Substitutions in a minibinder against a PilZ domain-containing protein

The target is a PilZ domain-containing protein from Bacillaceae, and the sequence used may be one domain of it. The site is formed mostly by strands and loops, where hydrophobic side chains lie among threonines and charged residues.

Target sequence: MGDEKNRLMWLGLYRTRHFVVGGMTILQVNGREVATGSTKVYMEELNMEKLRFISRVQIPEDSKVLLGLSFMVADQLLQFKANILGVQANVKKRRYTYLVEFIIENDSDRQSLLTFVNKIQLANKQKKLRSVTQIAVEVE

The binder is a helical protein of 74 residues that meets this site mainly through helices 3 and 4.

Starting sequence: NELLELASKATKKEAKEIYKKLEKLYEKEKKKKGDNVDKVMYIRAFFILQGKYEKEGYEKDEKEFFKELEEERQ

Here is the predicted structure of the unmutated complex.
């Protein structure tokens, strides 16, 4: 079952400070190559294996799709293929949150992802230290 | 293909309304045809229509969407 594993994987994901804007295209549907163009996506959380992002486009759940994803962060292009593991839909807001697993085909792409994930982890530690000093003032 | 041609010819002004109509049509056809519905065609149409929003003068709407996401995060 996917729910318990997805919950545990969320505990291992690192949240970006702000949503990171990128692009998504569909590369295959049910094993067939397709051309769809690109739409914006908003990266929320990731680690070396999985990414959670928000899209305004519904991908039919009964389709097996291969995603192409790209993000430009601090002059580094991050790009990879991905499989969809799950989706949480808010149809009223036309907001679809996808959980995907990366398909990384070469060491260069893996290294770029590692560098980015390490930066997020460092930024989160620094924000935590700063938030402890500020929590009495701002939160909740 | 008729749906792809409709999506490609849609103006920016029409794209949101057509997107909603295609979502309803997809769900209706899925109930009628099940797995025989042409999912590739619908996916391509959705991407074409959403792309018109993102690139052609609707940056204000996408900026507001992004702002809502950031506000809900905290």
């Amino acid at each position: 079952m996917g729910d318990e594993k997805n919950r545990l994987m969320w505990l291992g994901l690192y949240r970006t400070r702000h949503f990171v804007v990128g692009g998504m295209t569909i590369l295959q549907v049910n094993g067939r190559e397709v051309a769809t163009g690109s739409t914006k996506v908003y990266m929320e959380e990731l680690n070396m294996e999985k990414l959670r992002f928000i899209s305004r486009v519904q991908i039919p759940e009964d389709s097996k799709v291969l995603l192409g994803l790209s993000f430009m962060v601090a002059d580094q292009l991050l790009q990879f293929k991905a499989n969809i593991l799950g989706v949480q839909a808010n149809v009223k807001k036309r907001r679809y949150t996808y959980l995907v697993e990366f398909i990384i085909e070469n060491d260069s792409d893996r290294q770029s992802l590692l560098t980015f994930v390490n930066k997020i982890q460092l930024a989160n530690k620094q924000k935590k230290l700063r938030s402890v000093t500020q929590i009495a003032v701002e939160v909740e | 293909n008729e749906l792809l041609e409709l999506a490609s010819k849609a103006t920016k002004k029409e794209a949101k309304e057509i997107y909603k109509k295609l979502e309803k049509l997809y769900e209706k056809e899925k109930k009628k045809k099940g797995d025989n519905v042409d999912k590739v065609m619908y996916i391509r149409a959705f991407f074409i229509l959403q792309g018109k929003y993102e690139k052609e003068g609707y940056e204000k709407d996408e900026k507001e969407f992004f702002k809502e996401l950031e506000e809900e995060r905290q």

All structures and effects on binding described here come from computation, not measurement. Each step introduces substitutions into the binder and is compared with the running best from which it is made.

Step 1. With p.Asp35Glu in a loop and p.Glu54Ser in helix 3, computed binding falls sharply. The variant has no reliable modelled placement. Beforehand, Asp35 lies near the like-charged target Asp62, and Glu54 hydrogen-bonds to target Thr39 and the Lys40 backbone. Serine may be too short to make those bonds.

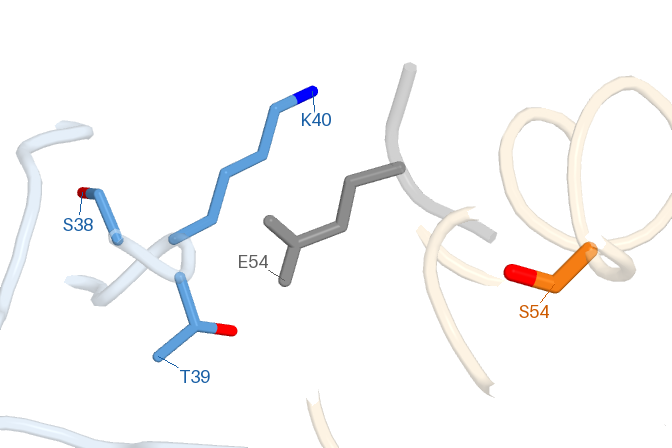
p.Glu54Ser laid onto the earlier pose near target Ser38, Thr39 and Lys40, with the old side chain gray, the new one orange and target residues blue. These views use one predicted model apiece and draw its polar contacts as dashes; only those that persist from model to model count as bonds in the text.

Step 2. The helix 3 substitutions p.Ile43Trp and p.Phe47Leu are expected to give a far weaker binder. Originally, Ile43 rests on target Pro60 and Phe47 covers a patch including target Met24, Ile26 and Val57. Tryptophan may be too bulky, but the new complex is too uncertain to show this.

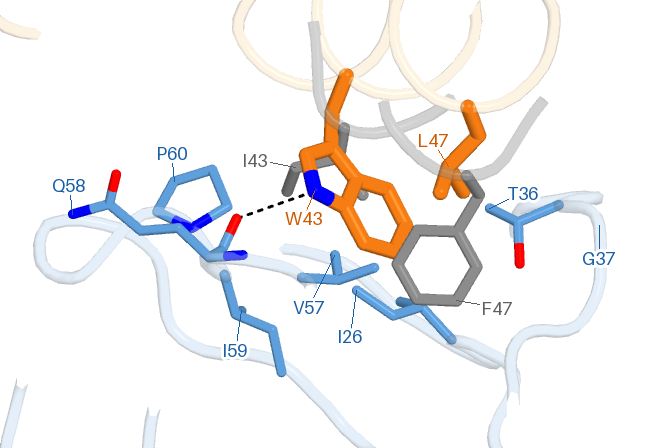
p.Phe47Leu and p.Ile43Trp with target Ile26, Thr36, Val57 and Pro60.

Step 3. Combining p.Leu22Ala, p.Ala45Val, p.Gln50Lys and p.Phe66Leu leaves computed binding about level. Positions 22 and 45 make no lasting target contact. Lys50 loses the glutamine's hydrogen bond to target Arg94 and approaches the like-charged Arg56. In helix 4, Leu66 keeps target Tyr42 but releases Phe19 and Val21. These losses appear tolerated or offset, and the variant is not kept.

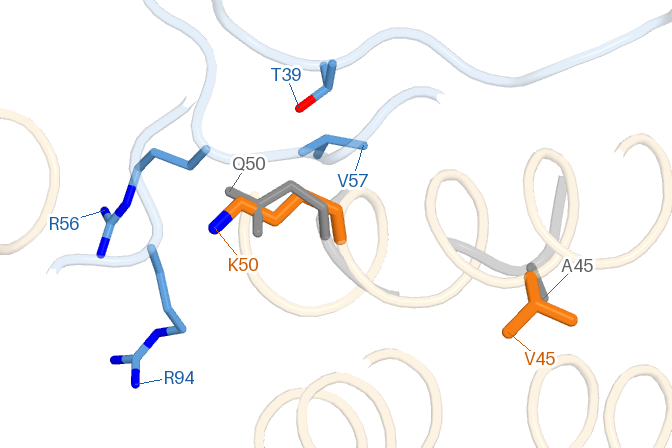
p.Gln50Lys and p.Ala45Val with target Thr39, Arg56, Val57 and Arg94.

Step 4. Computed binding drops steeply with p.Tyr19Met, p.Phe47Tyr, p.Glu62Tyr and p.Arg73Lys, and no dependable complex emerges. Among the contacts at stake are those of Tyr19 with target Arg94, Glu62 with target Tyr42 and Arg56, and Arg73 with the target backbone at Thr16, Arg17 and Glu44. Lysine may be unable to reproduce arginine's branched hydrogen bonding, although any of these substitutions could be responsible.

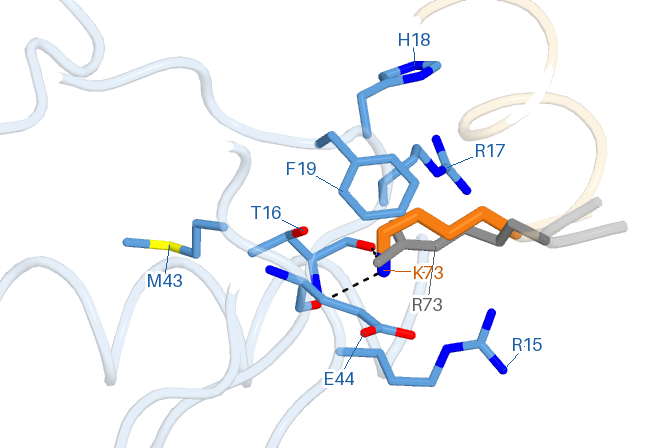
p.Arg73Lys with target Arg15, Thr16, Arg17, Phe19 and Glu44.

Step 5. Pairing p.Tyr19Glu in helix 2 with p.Ile43Met yields a much weaker predicted binder. The pair removes an aromatic ring from target Arg94 and a branched side chain from target Pro60. Glutamate could in principle attract the arginine, but the binder cannot be placed well enough to interpret its contacts.

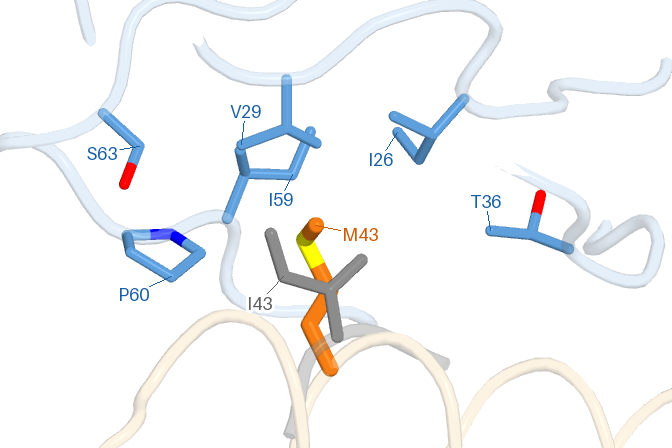
p.Ile43Met with target Ile26, Val29 and Pro60.

Step 6. After p.Phe46Trp and p.Phe66Gln, computed binding is essentially unchanged. In helix 3, Phe46 only grazes target Val57 and Gln58, whereas Trp46 lies against target Pro60. Gln66 retains only target Tyr42, as leucine does in step 3, suggesting that an aromatic ring is dispensable there. Neither substitution is kept.

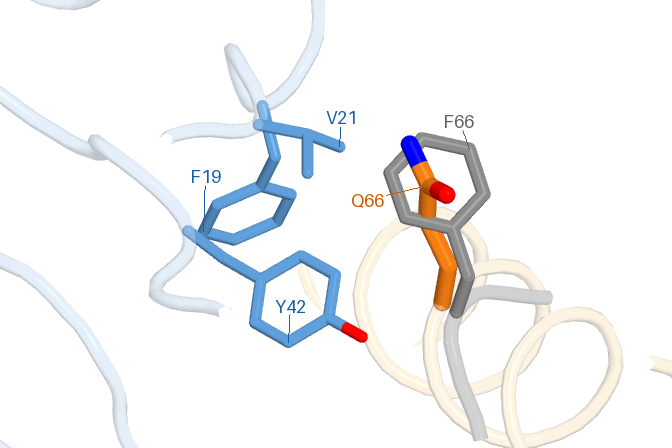
p.Phe66Gln with target Phe19, Val21 and Tyr42.

Step 7. Introducing p.Ile43Phe and p.Glu72Trp sends computed binding far down, leaving the bound arrangement unresolved. Tryptophan cannot form the salt bridges that Glu72, in helix 4, makes with target Lys93 and Arg95, and phenylalanine may crowd target Pro60. The starting design remains the running best.

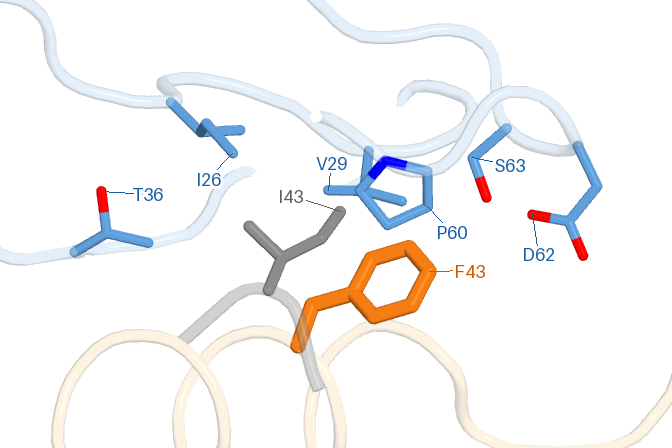
p.Ile43Phe with target Ile26, Val29 and Pro60.

Step 8. With p.Ile18Tyr, p.Arg44Gln, p.Phe47Val and p.Glu62Asn, computed binding goes up. Val47 covers a smaller patch than phenylalanine, comprising target Ile26, Thr36 and Thr39. Gln44 exchanges a hydrogen bond to the target Ala35 backbone for contact with Val34 and Thr36. Asn62 gives up the bonds to target Tyr42 and Arg56, and position 18 stays off the interface. Elsewhere, Ile43 gains target Ile26 and Val29, and Glu68 pairs with target Arg95. Smaller side chains may let helix 3 settle differently, though no single substitution can be credited. All four are carried forward.

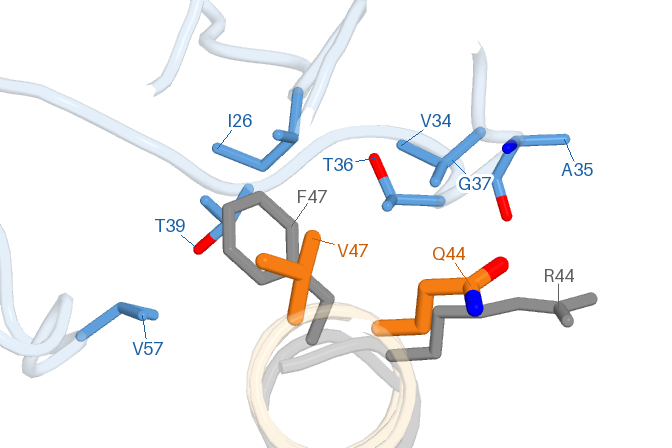
p.Phe47Val and p.Arg44Gln with target Ile26, Val34, Ala35, Thr36 and Thr39.

Step 9. The variant carrying p.Lys20Glu and p.Phe66Leu is expected to be a stronger binder and becomes the running best. Position 20, in helix 2, has no persistent target partner. Leu66 again keeps only target Tyr42, and Glu70 loses its hydrogen bond to target His18. The contacts do not explain the gain.

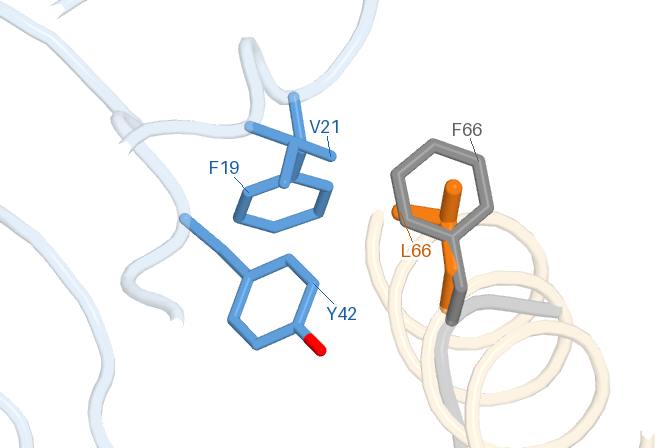
p.Phe66Leu with target Phe19, Val21 and Tyr42.

Step 10. Together, p.Lys30Asn, p.Phe65Tyr, p.Leu69Tyr and p.Glu70Leu lower computed binding. Position 30 is off the interface. In helix 4, Tyr65 hydrogen-bonds to the target Arg94 backbone and Tyr69 to target Glu44, but both leave target Tyr42, and Tyr69 also leaves Phe19. Leu70 loses target His18 and the bond to the Phe19 backbone. The new polar contacts apparently fail to repay these losses.

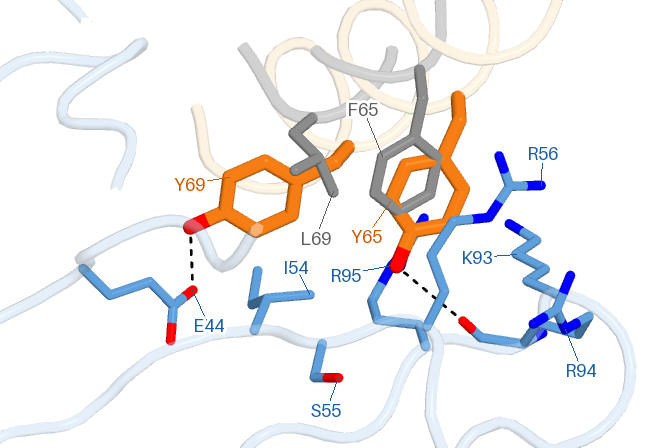
p.Phe65Tyr and p.Leu69Tyr with target Glu44, Ile54, Arg56, Arg94 and Arg95.

Step 11. Computed binding goes down with p.Val47Ala and p.Glu68Gln. Alanine keeps target Thr36 but no longer reaches Ile26 or Thr39, and Glu54 loses its hydrogen bond to target Thr39. Residue 68 only brushes target Arg95 in either form, so underfilling at position 47 is the likelier cause.

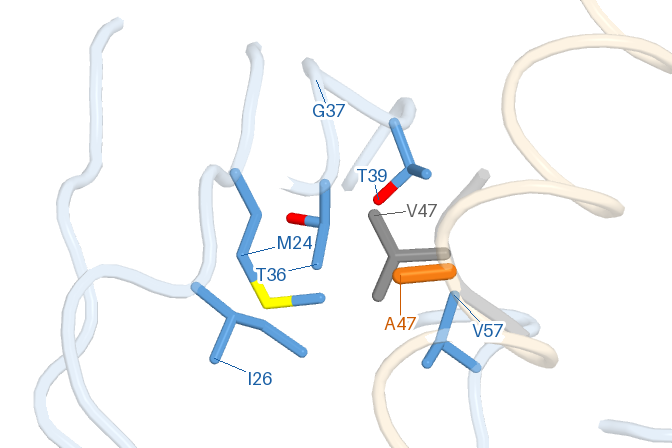
p.Val47Ala with target Ile26, Thr36 and Thr39.

Step 12. The pair p.Ile43Leu and p.Glu54Asp is expected to make a weaker binder. Leu43 trades target Val29 for Ile59. Asp54 preserves the hydrogen bonds but loses close packing against target Thr39. Since both substitutions conserve chemical character, branching or reach may matter at these positions.

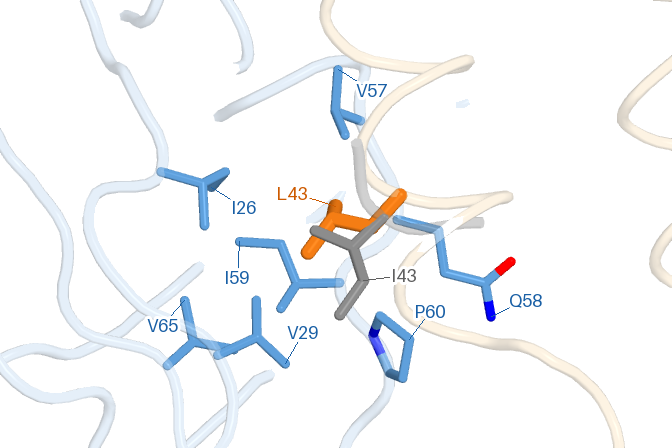
p.Ile43Leu with target Ile26, Val29, Ile59 and Pro60.

Step 13. In helix 2, p.Leu22Ala and p.Lys32Glu raise computed binding, and both are carried forward. Neither position steadily touches the target, before or after. Elsewhere, Phe65 regains target Ile54 and Leu66 reaches target Phe19, while Tyr19 loses a bond to the target Arg56 backbone. The effect is presumably indirect, perhaps through helix packing or a more negative binder facing an arginine-rich site.

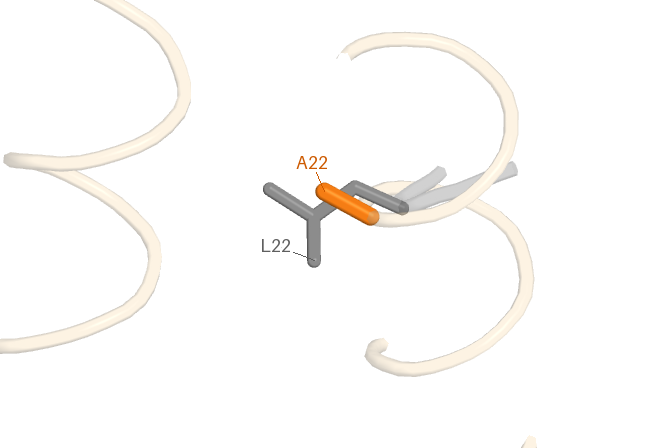
p.Leu22Ala, with no target residue close enough to be drawn.

Step 14. With p.Val47Tyr and p.Glu54Lys, the design is expected to be a far weaker binder. Tyr47 keeps the valine's partners and adds target Val57, but Gln44 and Ile48 lose target Thr36. Lys54 forfeits the hydrogen bonds to target Thr39 and Lys40 and brings positive charge near Arg56. Charge reversal and crowding may both contribute, despite new salt bridges from helix 2.

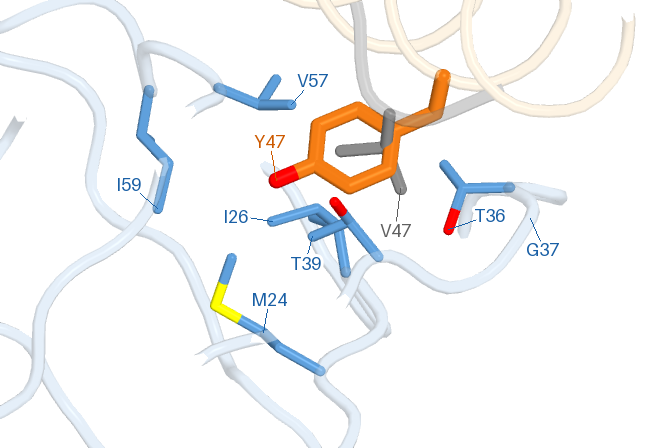
p.Val47Tyr with target Ile26, Thr36, Thr39 and Val57.

Step 15. The substitutions p.Glu54Gln and p.Arg73His bring a large fall in computed binding. Gln54 retains the glutamate's contacts but carries no charge beside target Lys40. His73 bonds to target Arg15 and Glu44, yet lacks the arginine's hold on the backbone of Thr16, Arg17 and Glu44. Gln50 also loses its bond to target Arg94. Either substitution could account for the decline.

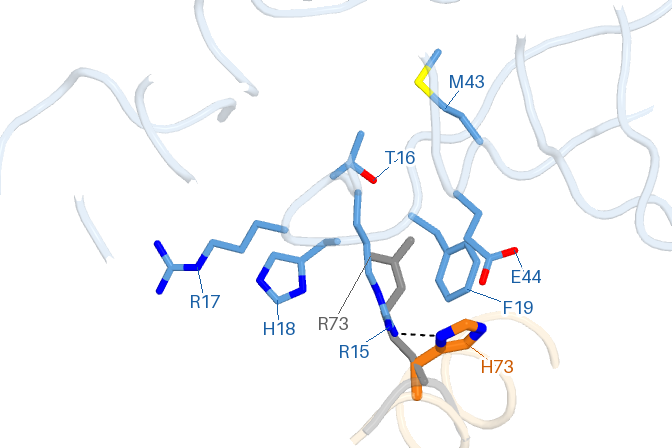
p.Arg73His with target Arg15, Thr16, Arg17, Phe19 and Glu44.

Step 16. Combining p.Ile43Val, p.Gln50Glu, p.Glu72Leu and p.Arg73Leu greatly reduces computed binding. Val43 keeps its hydrophobic partners and adds target Ile59, while Glu50 forms a salt bridge with target Arg94. However, Leu72 cannot pair with the charges of target Lys93 and Arg95, and Leu73 touches target His18 and Phe19 without the arginine's backbone bonds. Lys39 also loses its salt bridge to target Asp62. The polar losses probably dominate.

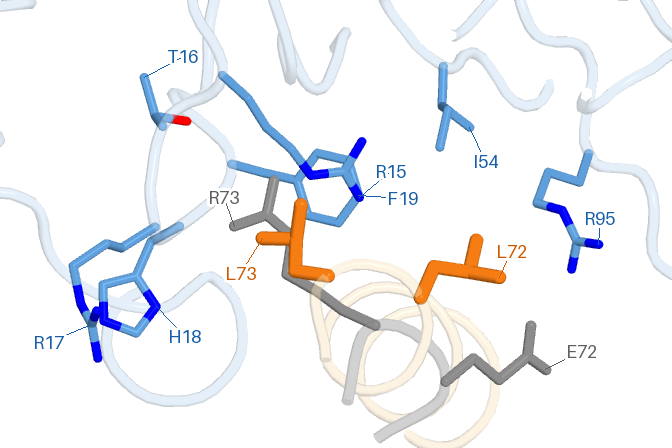
p.Arg73Leu and p.Glu72Leu with target Arg15, His18, Phe19 and Arg95.

The best design overall comes from step 13 and is expected to be a far stronger binder than the start, with a confidently modelled interface. It carries p.Ile18Tyr, p.Lys20Glu, p.Leu22Ala, p.Lys32Glu, p.Arg44Gln, p.Phe47Val, p.Glu62Asn and p.Phe66Leu.

Final sequence: NELLELASKATKKEAKEYYEKAEKLYEKEKKEKGDNVDKVMYIQAFVILQGKYEKEGYEKDNKEFLKELEEERQ

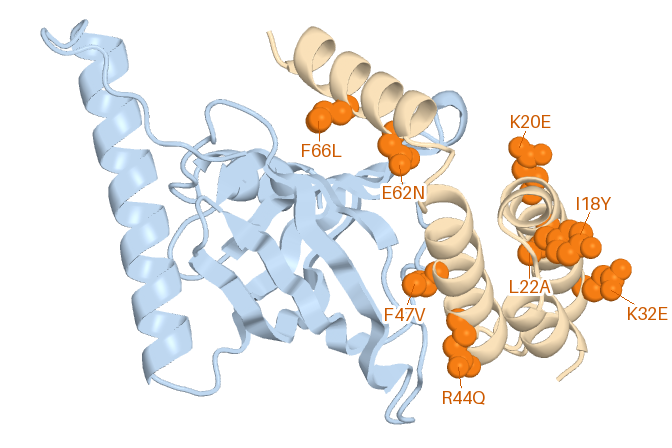
The final complex, with the target pale blue, the binder pale orange and side chains that differ from the start as orange spheres.

On helix 3, the predictions favor compact, branched hydrophobic side chains: Ile43 against target Ile26, Val29 and Pro60, and Val47 against target Ile26, Thr36 and Thr39. Around them, Lys39 pairs with target Asp62, Gln44 lies on target Val34 and Thr36, and Glu54 offers a long acidic side chain to target Thr39 and Lys40.

On helix 4, they favor nonpolar Phe65 and Leu69 over target Tyr42 and Ile54, followed by Glu70 at the target Phe19 backbone, Glu72 beside target Lys93 and Arg95, and Arg73 at the backbone of target Thr16, Arg17 and Glu44. Position 66 needs no aromatic ring, and lysine-to-glutamate substitutions on helix 2, away from the interface, accompany gains in computed binding.

The predictions disfavor variants that replace binder Ile43, Glu54, Glu72 or Arg73, put alanine or tyrosine at position 47, or put tyrosines at positions 65 and 69. Because every step combines substitutions, these preferences for individual positions remain inferences.